# Fitting a Small Helical Binder to a Tetratricopeptide Repeat Surface

The target is a tetratricopeptide repeat protein from *Succinimonas* sp., a molecule built from stacked helices. Its surface poses a mixed chemical problem. Oily and aromatic side chains invite greasy contact, but positive and negative residues lie scattered among and around them. A binder must cover the first kind without setting like charges against the second.

Target sequence: MNVLSLAGSLFTGFLALTGLTGCEDSRDSELAALKASCEQHNGDSCSDLSDIYTRGTKDTPPDTDLALTYALKGCEYDSGRSCASLGILHAQGSDTMPKDFLKARDYFEKACSLNYLLGCDYLGFQYLKGDGVPQDYLKAAAFFEKACSLGEGQGCYNLASMYQKGVLASNKGKAVFLARLACELDSEPGCKLYRDLSGLEQ

The binder is a minibinder of 81 residues with four helices.

Starting binder sequence: MVTRRQRRRYEKILGAIGSLLFFSGDVDEQLEEVDKMRENAGDDELVLEQVEKIENYIKENPDDIDSDEIRDLVYKLHLLI

Computed backbone of the complex, before any changes:
């Protein structure tokens, strides 16, 4: 008779188990997992947290101070994405953070050194436009070339455009080559530039 | 958390941001990049709102686009993705 009592207990246990858990609790577990991973120096997890607090979610309101805190940790833990976000934040400024293009450059330099290719591009644009640094076309080209060599179509397009527009010493062969490479790397402006420079569709 | 497909779409938006940062003065090419941003935003309302601000600025300043203003507008877009 004890065996029948155990079978009844197992049946009752199944009903209790099916009534006790909800899938909605996994969202809080995902945020907690990101926080734990960031605390263990995973820079990309810190970057994900910064993005969550920048945008907000249904269950997590935006929080500018936490977004900045996690971006700082992300960059400290070698997330190039967080370093680039910090560069942007300093370039824009806010009511509580004045614009600082020199800090922006330093963060973009770190992002680029970590092979976050957009950091290389943003640093290149700073030198191209002279944003808080003296305009320097050779430095701009070097940073776009790094992004291009790491497979970013935009970097290739930017460098091709510099040759095409004459901001660098004229070199049609380089401009054509870089525009074609940009197109192969999914840069639509690169595809357009390649067609224009090669004259195939005139 | 951003899915793999969303990240690929956001990478195309980041490419369009780079193109706008390089350009000044050619409104038609700038609006083509805005169209690319919109196409890759999907139903992300925060991104779509910022893309609309970029588009409105370009359309309202066709001969006098300030590179500082465009930079600040597209940098806000980057922070959303």
């Amino acid at each position: 008779m004890n065996v029948l009592s155990l079978a009844g207990s197992l049946f009752t246990g199944f009903l209790a188990l099916t009534g006790l858990t909800g899938c909605e609790d996994s969202r809080d577990s995902e945020l907690a997992a990101l926080k734990a991973s960031c605390e263990q120096h995973n820079g990309d997890s810190c970057s994900d947290l910064s993005d969550i607090y920048t945008r907000g979610t249904k269950d997590t309101p935006p929080d500018t101070d936490l977004a900045l805190t996690y971006a700082l940790k992300g960059c400290e833990y070698d997330s190039g994405r967080s370093c680039a976000s910090l560069g942007i934040l300093h370039a824009q400024g806010s009511d509580t953070m004045p614009k600082d293009f020199l800090k922006a450059r330093d963060y973009f330099e770190k992002a680029c050194s970590l092979n976050y290719l957009l950091g290389c591009d943003y640093l290149g644009f700073q030198y191209l436009k002279g944003d808080g640094v003296p305009q320097d076309y050779l430095k701009a080209a070097a940073f776009f070339e790094k992004a291009c060599s790491l497979g970013e179509g935009q970097g290739c397009y930017n460098l091709a455009s510099m040759y095409q527009k004459g901001v660098l010493a004229s070199n049609k062969g380089k401009a054509v080559f870089l525009a074609r490479l940009a197109c192969e790397l999914d840069s639509e402006p690169g595809c357009k530039l390649y067609r224009d420079l090669s004259g195939l569709e005139q | 958390m951003v899915t793999r497909r969303q990240r690929r779409r956001y990478e195309k938006i980041l490419g369009a941001i780079g193109s706008l940062l390089f350009f000044s003065g050619d409104v038609d090419e700038q609006l083509e990049e805005v169209d690319k941003m919109r196409e890759n935003a999907g139903d992300d309302e925060l991104v779509l709102e910022q893309v609309e601000k970029i588009e409105n600025y370009i359309k309202e300043n066709p001969d006098d686009i300030d590179s500082d203003e465009i930079r600040d507008l597209v940098y806000k877009l980057h922070l959303l993705i």

In each round, one or more changes were made to the best design so far, called the template. A variant became the new template only if it was predicted to bind better. No assay was run: the structures and the effects on binding alike are a model's predictions.

## The first helix beside Y122 and F125

Round 1 combined L21A with E33Q. In the starting binder, L21 on the first helix packed on the target's Y122 and F125, while E33 on the second helix only grazed the target's P189. The predicted binding outcome for L21A+E33Q, with the template as the point of comparison, was a gain, and the pair was carried forward. A21 touched nothing steadily, and Q33 lay near the target's E188 and P189. The binder's I17 now packed on F125, so the smaller alanine may have let the helix settle differently. The round cannot divide the credit.

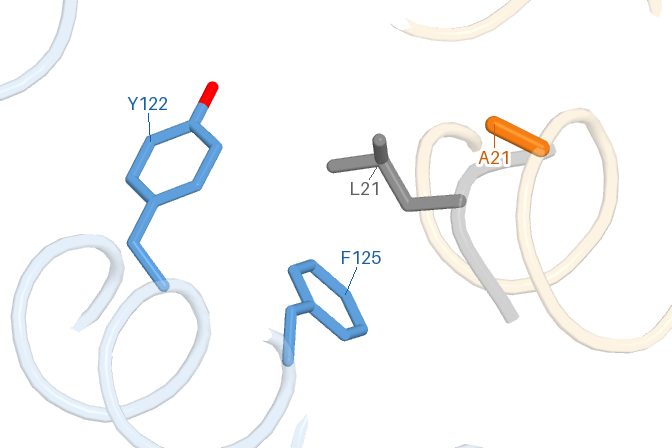
L21A beside the target's Y122 and F125, with the old side chain in gray, the new one in orange and the target's residues in blue. In every panel, a dashed line is a polar contact in that particular model; only those that persist from model to model count as bonds in the text.

Round 2 tried L14F+D44E+K76S. L14 packed on the target's L118 and its backbone hydrogen-bonded to Q154; D44, in a loop, formed a salt bridge with the target's R55; K76, on the fourth helix, sat loosely near Q92. In comparison to the template, the binder carrying these changes showed no real change in predicted affinity, so the template stayed. F14 still packed on L118, E44 kept the salt bridge, and S76 hydrogen-bonded to Q92. The likely reason is that oily replaced oily and acid replaced acid at the two main contacts.

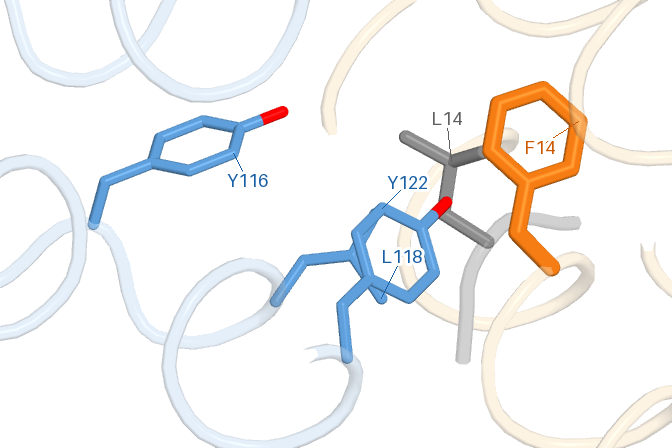
L14F near the target's Y116, L118 and Y122.

Round 3 tried F22W+K36M+H78F. F22 packed on the target's F125, L128 and K129, and K36 on E188. H78 packed on I88, L118 and Y122, with a hydrogen bond to Y122. The variant's affinity was estimated to be close to that of the template, which was kept. The binder shifted on the surface: W22 packed only on F125, M36 found Q154, S187 and P189, and F78 packed on S85 and I88 without the hydrogen bond. Oily contact retained at all three positions may have offset what was lost.

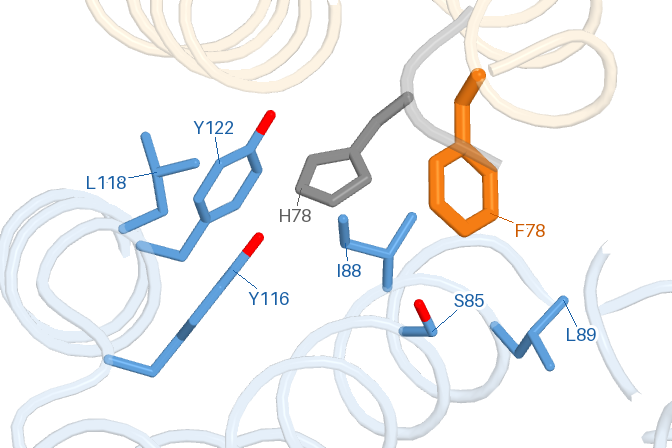
H78F among the target's S85, I88, L89, Y116, L118 and Y122.

Round 4 tried R8F+L14H+S19I. R8 had no steady contact, L14 packed on the target's L118, and S19 packed on Y157 and P189. The modelled interaction between the target and this variant suffered badly, and the template stayed. F8 still touched nothing, I19 kept both neighbors of S19, and H14 packed on L118 and Y122 while hydrogen-bonding to D121. These contacts do not explain so large a loss, though a polar ring in an oily spot may have contributed.

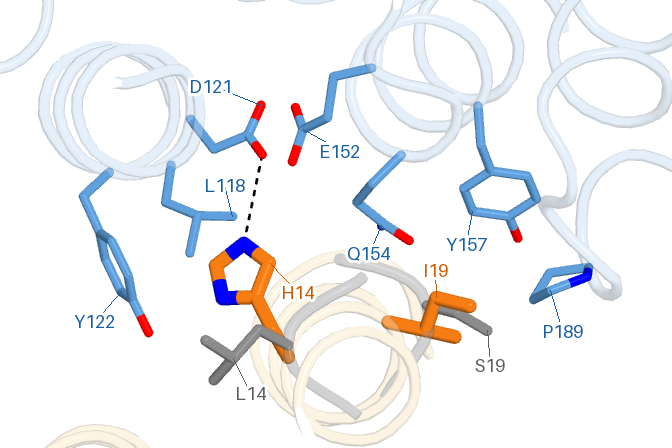
L14H and S19I near the target's L118, D121, Y122, E152, Q154, Y157 and P189.

Round 5 tried L14R+F23N+I81M. L14 was again the residue resting on the target's L118. F23 packed broadly on L128, Y157, N158, S161, M162 and K165, and its backbone hydrogen-bonded to K165. I81, at the chain's end, lay close to D51. After these changes, the binder was expected to show a loss in affinity relative to the template, which remained in place. R14 still packed on L118, M81 touched nothing steadily, and N23 kept only slight contact with Y157 and K165. Small, polar asparagine probably could not replace phenylalanine's broad oily contact, but L14R may share the blame.

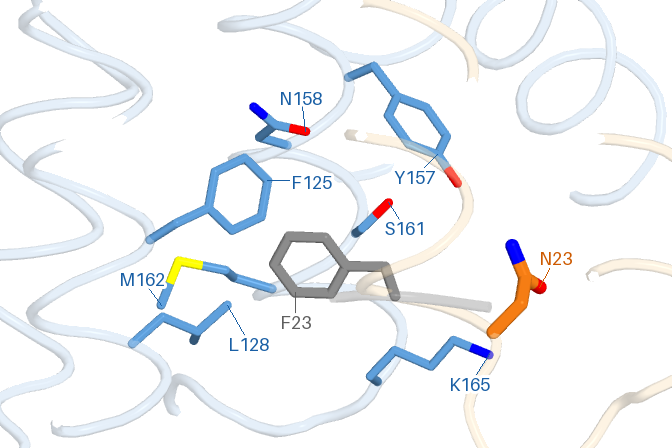
F23N among the target's F125, L128, Y157, N158, S161, M162 and K165.

## Where the first and fourth helices share the oily patch

Round 6 tried A16M+E32D+Y75E. A16 sat near the target's Q154 and P189, E32 near K192, and Y75, on the fourth helix, packed on I88, Q92 and Y122. According to the prediction, the changes made the binder no better or worse at holding the target, and the template stayed. M16 packed on Q154, S187 and P189, D32 came near the like-charged E188, and E75 still packed on I88 and Y122. Methionine's added contact may have balanced the missing aromatic ring.

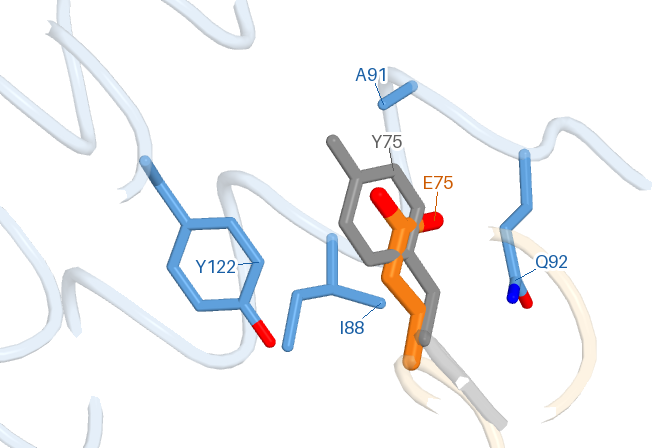
Y75E near the target's I88, A91, Q92 and Y122.

Round 7 tried G15E+F22M+K36V. G15 lay near the target's Q154 and P189, F22 packed on F125, L128 and K129, and K36 packed on E188. The predicted outcome, measured against the template, was a loss, so the changes were dropped. E15 packed on S187, and M22 on F125, L128, F144 and N158, but V36 touched nothing steadily. Valine is probably too short to reach the neighbors that M36 had found in round 3. G15E remains a possible culprit too.

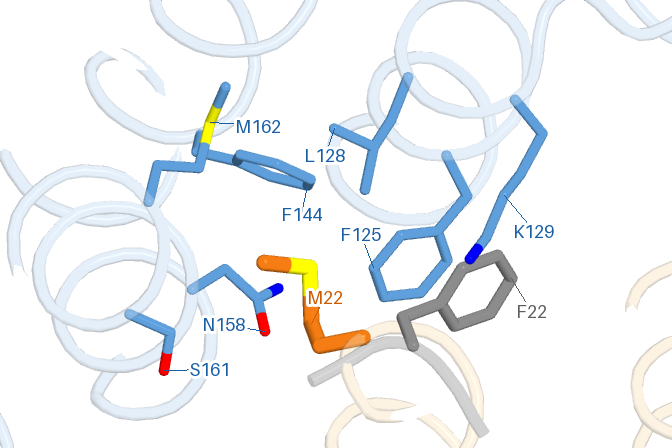
F22M among the target's F125, L128, K129, F144, N158, S161 and M162.

Round 8 tried A16D+G18V+L79E. A16 sat near the target's Q154 and P189, the backbone of G18 hydrogen-bonded to Q154, and L79 packed on S85, I88 and L89. Compared with the template, the variant showed about the same predicted affinity, and the template was retained. The binder shifted. D16 packed on Q154 and P189, V18 on F125, and E79 on I88 alone. Valine's new oily contact may have helped to pay for the leucine lost at position 79.

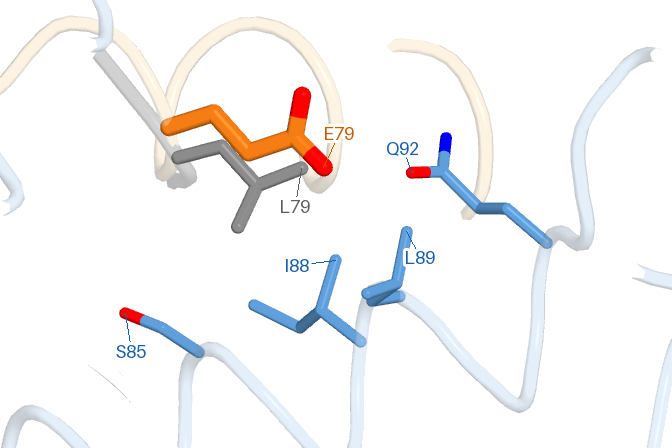
L79E near the target's S85, I88, L89 and Q92.

Round 9 tried G18M+V47I. The backbone of G18 hydrogen-bonded to the target's Q154, and V47, on the third helix, lay near R55. The variant's affinity was estimated to be far lower than the template's, and neither change was kept. M18 packed on D121, Y122, F125 and Q154, while I47 stayed near R55. The binder's L14 and I17 lost their backbone hydrogen bonds to Q154, but the contacts as a whole do not account for so large a drop.

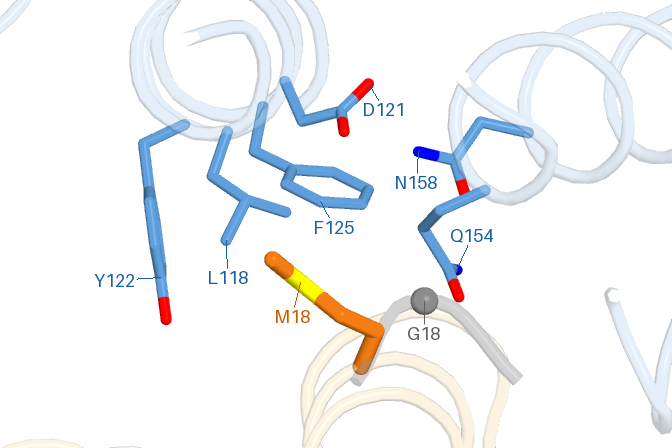
G18M near the target's L118, D121, Y122, F125, Q154 and N158.

Round 10 tried F22M+K76M+L79M. F22 packed on the target's F125, L128 and K129, K76 sat near Q92, and L79 packed on S85, I88 and L89. The interaction with the target was predicted to be essentially unaffected, so the template stood. All three methionines kept the neighbors of the residues they replaced, plausibly because methionine is long, flexible and oily. F22M therefore looks a less likely cause of the loss in round 7.

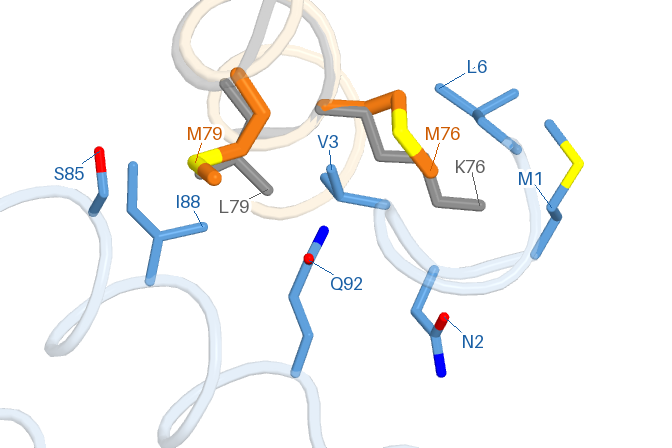
L79M and K76M near the target's S85, I88 and Q92 and its first residues, M1, N2, V3 and L6.

## The fourth helix and the charges around it

Round 11 tried Q33E+R71M+L80I. Q33 lay near the target's E188 and P189, R71 packed on K129 despite the like charge, and the backbone of L80 hydrogen-bonded to R55. After these changes, the binder was expected to show rough parity with the template, which was kept. E33 stayed near P189, M71 packed on Y122, and I80 kept its backbone bond. Relief from the like charge at K129 may have balanced the loss of arginine's contact. Restoring E33 had no visible cost here, a hint that L21A mattered more in round 1.

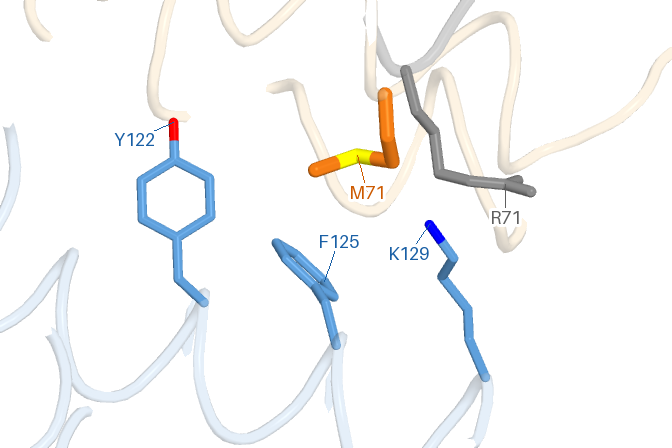
R71M near the target's Y122, F125 and K129.

Round 12 tried L14A+L80V. L14 packed on the target's L118, and the backbone of L80 hydrogen-bonded to R55. According to the prediction, the variant was about as good as the template at holding the target, and the template stayed. A14 touched nothing steadily, while V80 kept the backbone bond, which does not depend directly on the side chain. Contact from L14 thus seems dispensable, so its absence alone is unlikely to explain rounds 4 and 5.

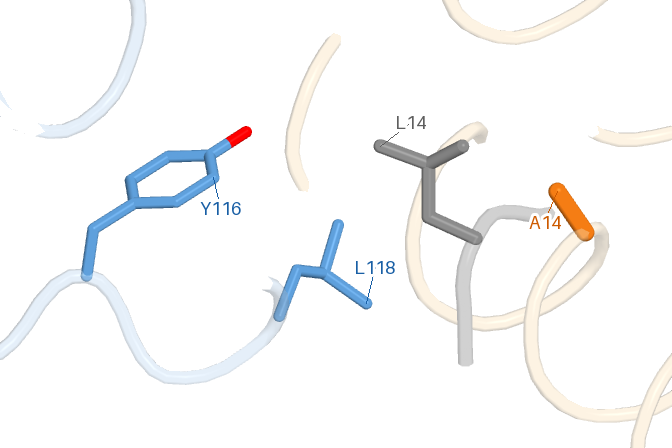
L14A near the target's Y116 and L118.

Round 13 tried D72H+Y75S+L79H. The backbone of D72 hydrogen-bonded to the target's Q92, Y75 packed on I88, Q92 and Y122, and L79 packed on S85, I88 and L89. Set against the template, the predicted outcome was a large loss, and all three changes were discarded. The binder shifted, H72 lost its contact, S75 packed only on Q92, and H79 merely neared T54. Positions 75 and 79 both let go of I88, which E75 and E79 had each still touched in their own rounds. Losing that oily contact twice over is a likely reason.

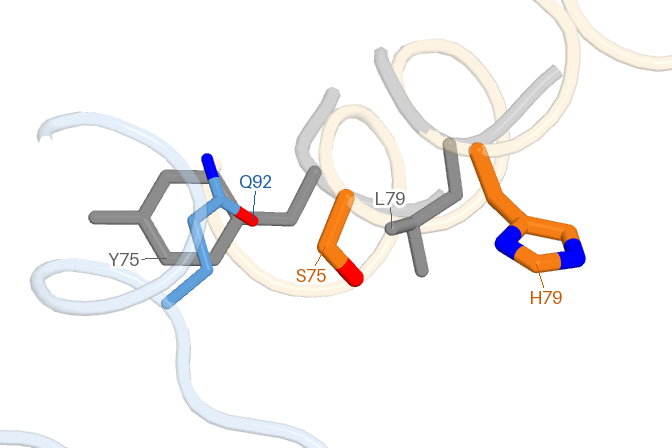
L79H and Y75S near the target's Q92, with the old binder laid onto the new pose.

Round 14 tried E32I+D66N+I81M. E32 lay near the target's K192, D66 formed a salt bridge with K129, and I81 sat near D51. The binder carrying these changes showed about the same predicted affinity as the template, which stayed. I32 lay near E188, M81 remained near D51, and N66 packed on K129 with a backbone hydrogen bond to it. That continued contact may have made up for the lost charge.

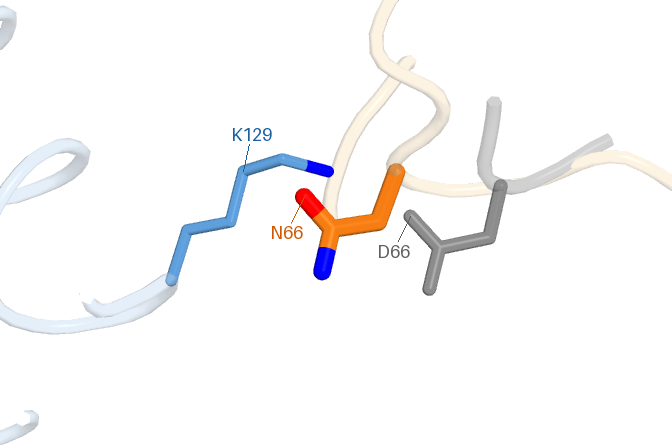
D66N beside the target's K129.

## The second helix near E188, and position 18 again

Round 15 tried R8I+E32L+Q33Y. R8 had no steady contact, E32 lay near the target's K192, and Q33 near E188 and P189. The variant's affinity was estimated to be close to the template's, so nothing was carried forward. I8 and L32 touched nothing steadily, while Y33 packed on P189. The old residues made so little contact that there was probably little to lose.

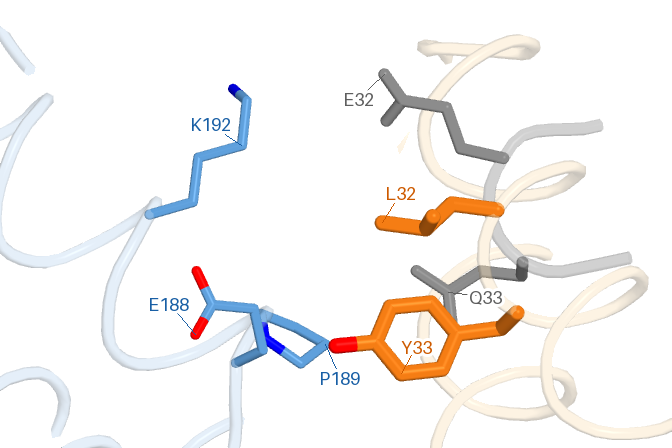
Q33Y and E32L near the target's E188, P189 and K192.

Round 16 tried G18M+E49K+S67V. The backbone of G18 hydrogen-bonded to the target's Q154, while E49 and S67 had no steady contact. The interaction with the target was predicted to benefit, and the three changes entered the template. M18 packed on Y122 and F125, a plausible source of the gain, while K49 and V67 still touched nothing. Yet G18M had also been present in round 9's large loss. Either V47I did harm there or the new partners helped here, and the contacts cannot settle which.

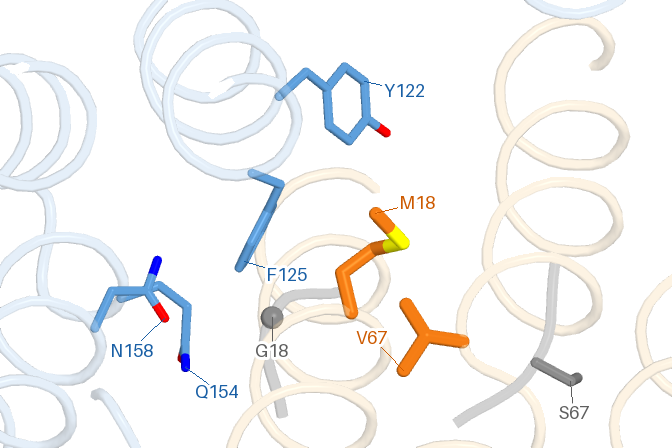
G18M and S67V, with the target's Y122, F125, Q154 and N158.

Round 17 tried D44E+D68T+Y75K. In the new template, D44 formed a salt bridge with the target's R55, D68 formed one with K129 while lying near the like-charged D131, and Y75 packed on I88, A91, Q92 and Y122. After these changes, the binder was expected to show a loss in affinity relative to the template, which was kept. E44 touched nothing steadily, T68 only neared K129, and K75 packed on I88 and Y122. The loss of two salt bridges is a likely reason, though Y75K may have added to it.

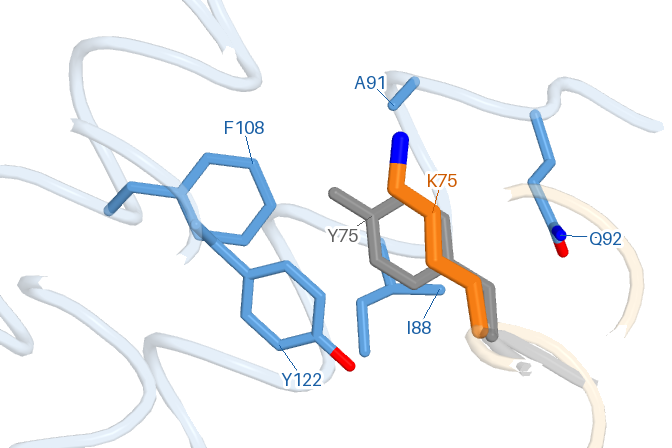
Y75K near the target's I88, A91, Q92, F108 and Y122.

## The finished design

The best design overall was the product of round 16. It carries G18M, L21A, E33Q, E49K and S67V, and is predicted to bind far better than the starting binder.

Final binder sequence: MVTRRQRRRYEKILGAIMSLAFFSGDVDEQLEQVDKMRENAGDDELVLKQVEKIENYIKENPDDIDVDEIRDLVYKLHLLI

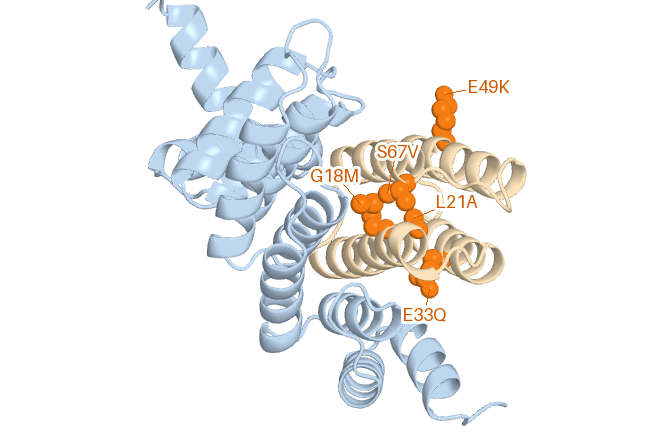
The whole final complex, with the target in pale blue, the binder in pale orange and the side chains that differ from the start as orange spheres.

## What this target wants from a binder

The predictions favor an oily face on the first helix. Position 22 should carry a large oily side chain: phenylalanine serves, and tryptophan and methionine were tolerated. Phenylalanine at 23 covers the target's L128, Y157 and M162, and its one replacement, asparagine, came in a losing round. Methionine at 18 can pack on Y122 and F125, but its two rounds disagreed, so it is best kept with its successful partners and away from V47I. Alanine at 21 belongs to the winning combination.

On the fourth helix, positions 75 and 79 should keep hold of I88. Tyrosine and leucine do so; methionine also served at 79, and glutamate was tolerated once at each. Serine or lysine at 75 and histidine at 79 appeared only in losing rounds.

Around the oily patch, charges should be matched: an acid at 44 for R55, and aspartate at 68 for K129. Position 36 wants a side chain long enough to find a neighbor, as lysine and methionine did and valine did not. Positions 16, 32, 33 and 80 look forgiving. Position 14 accepted phenylalanine and alanine, but histidine and arginine there came only with losses. Because most changes were tested in groups, these are preferences to test one at a time, not settled rules.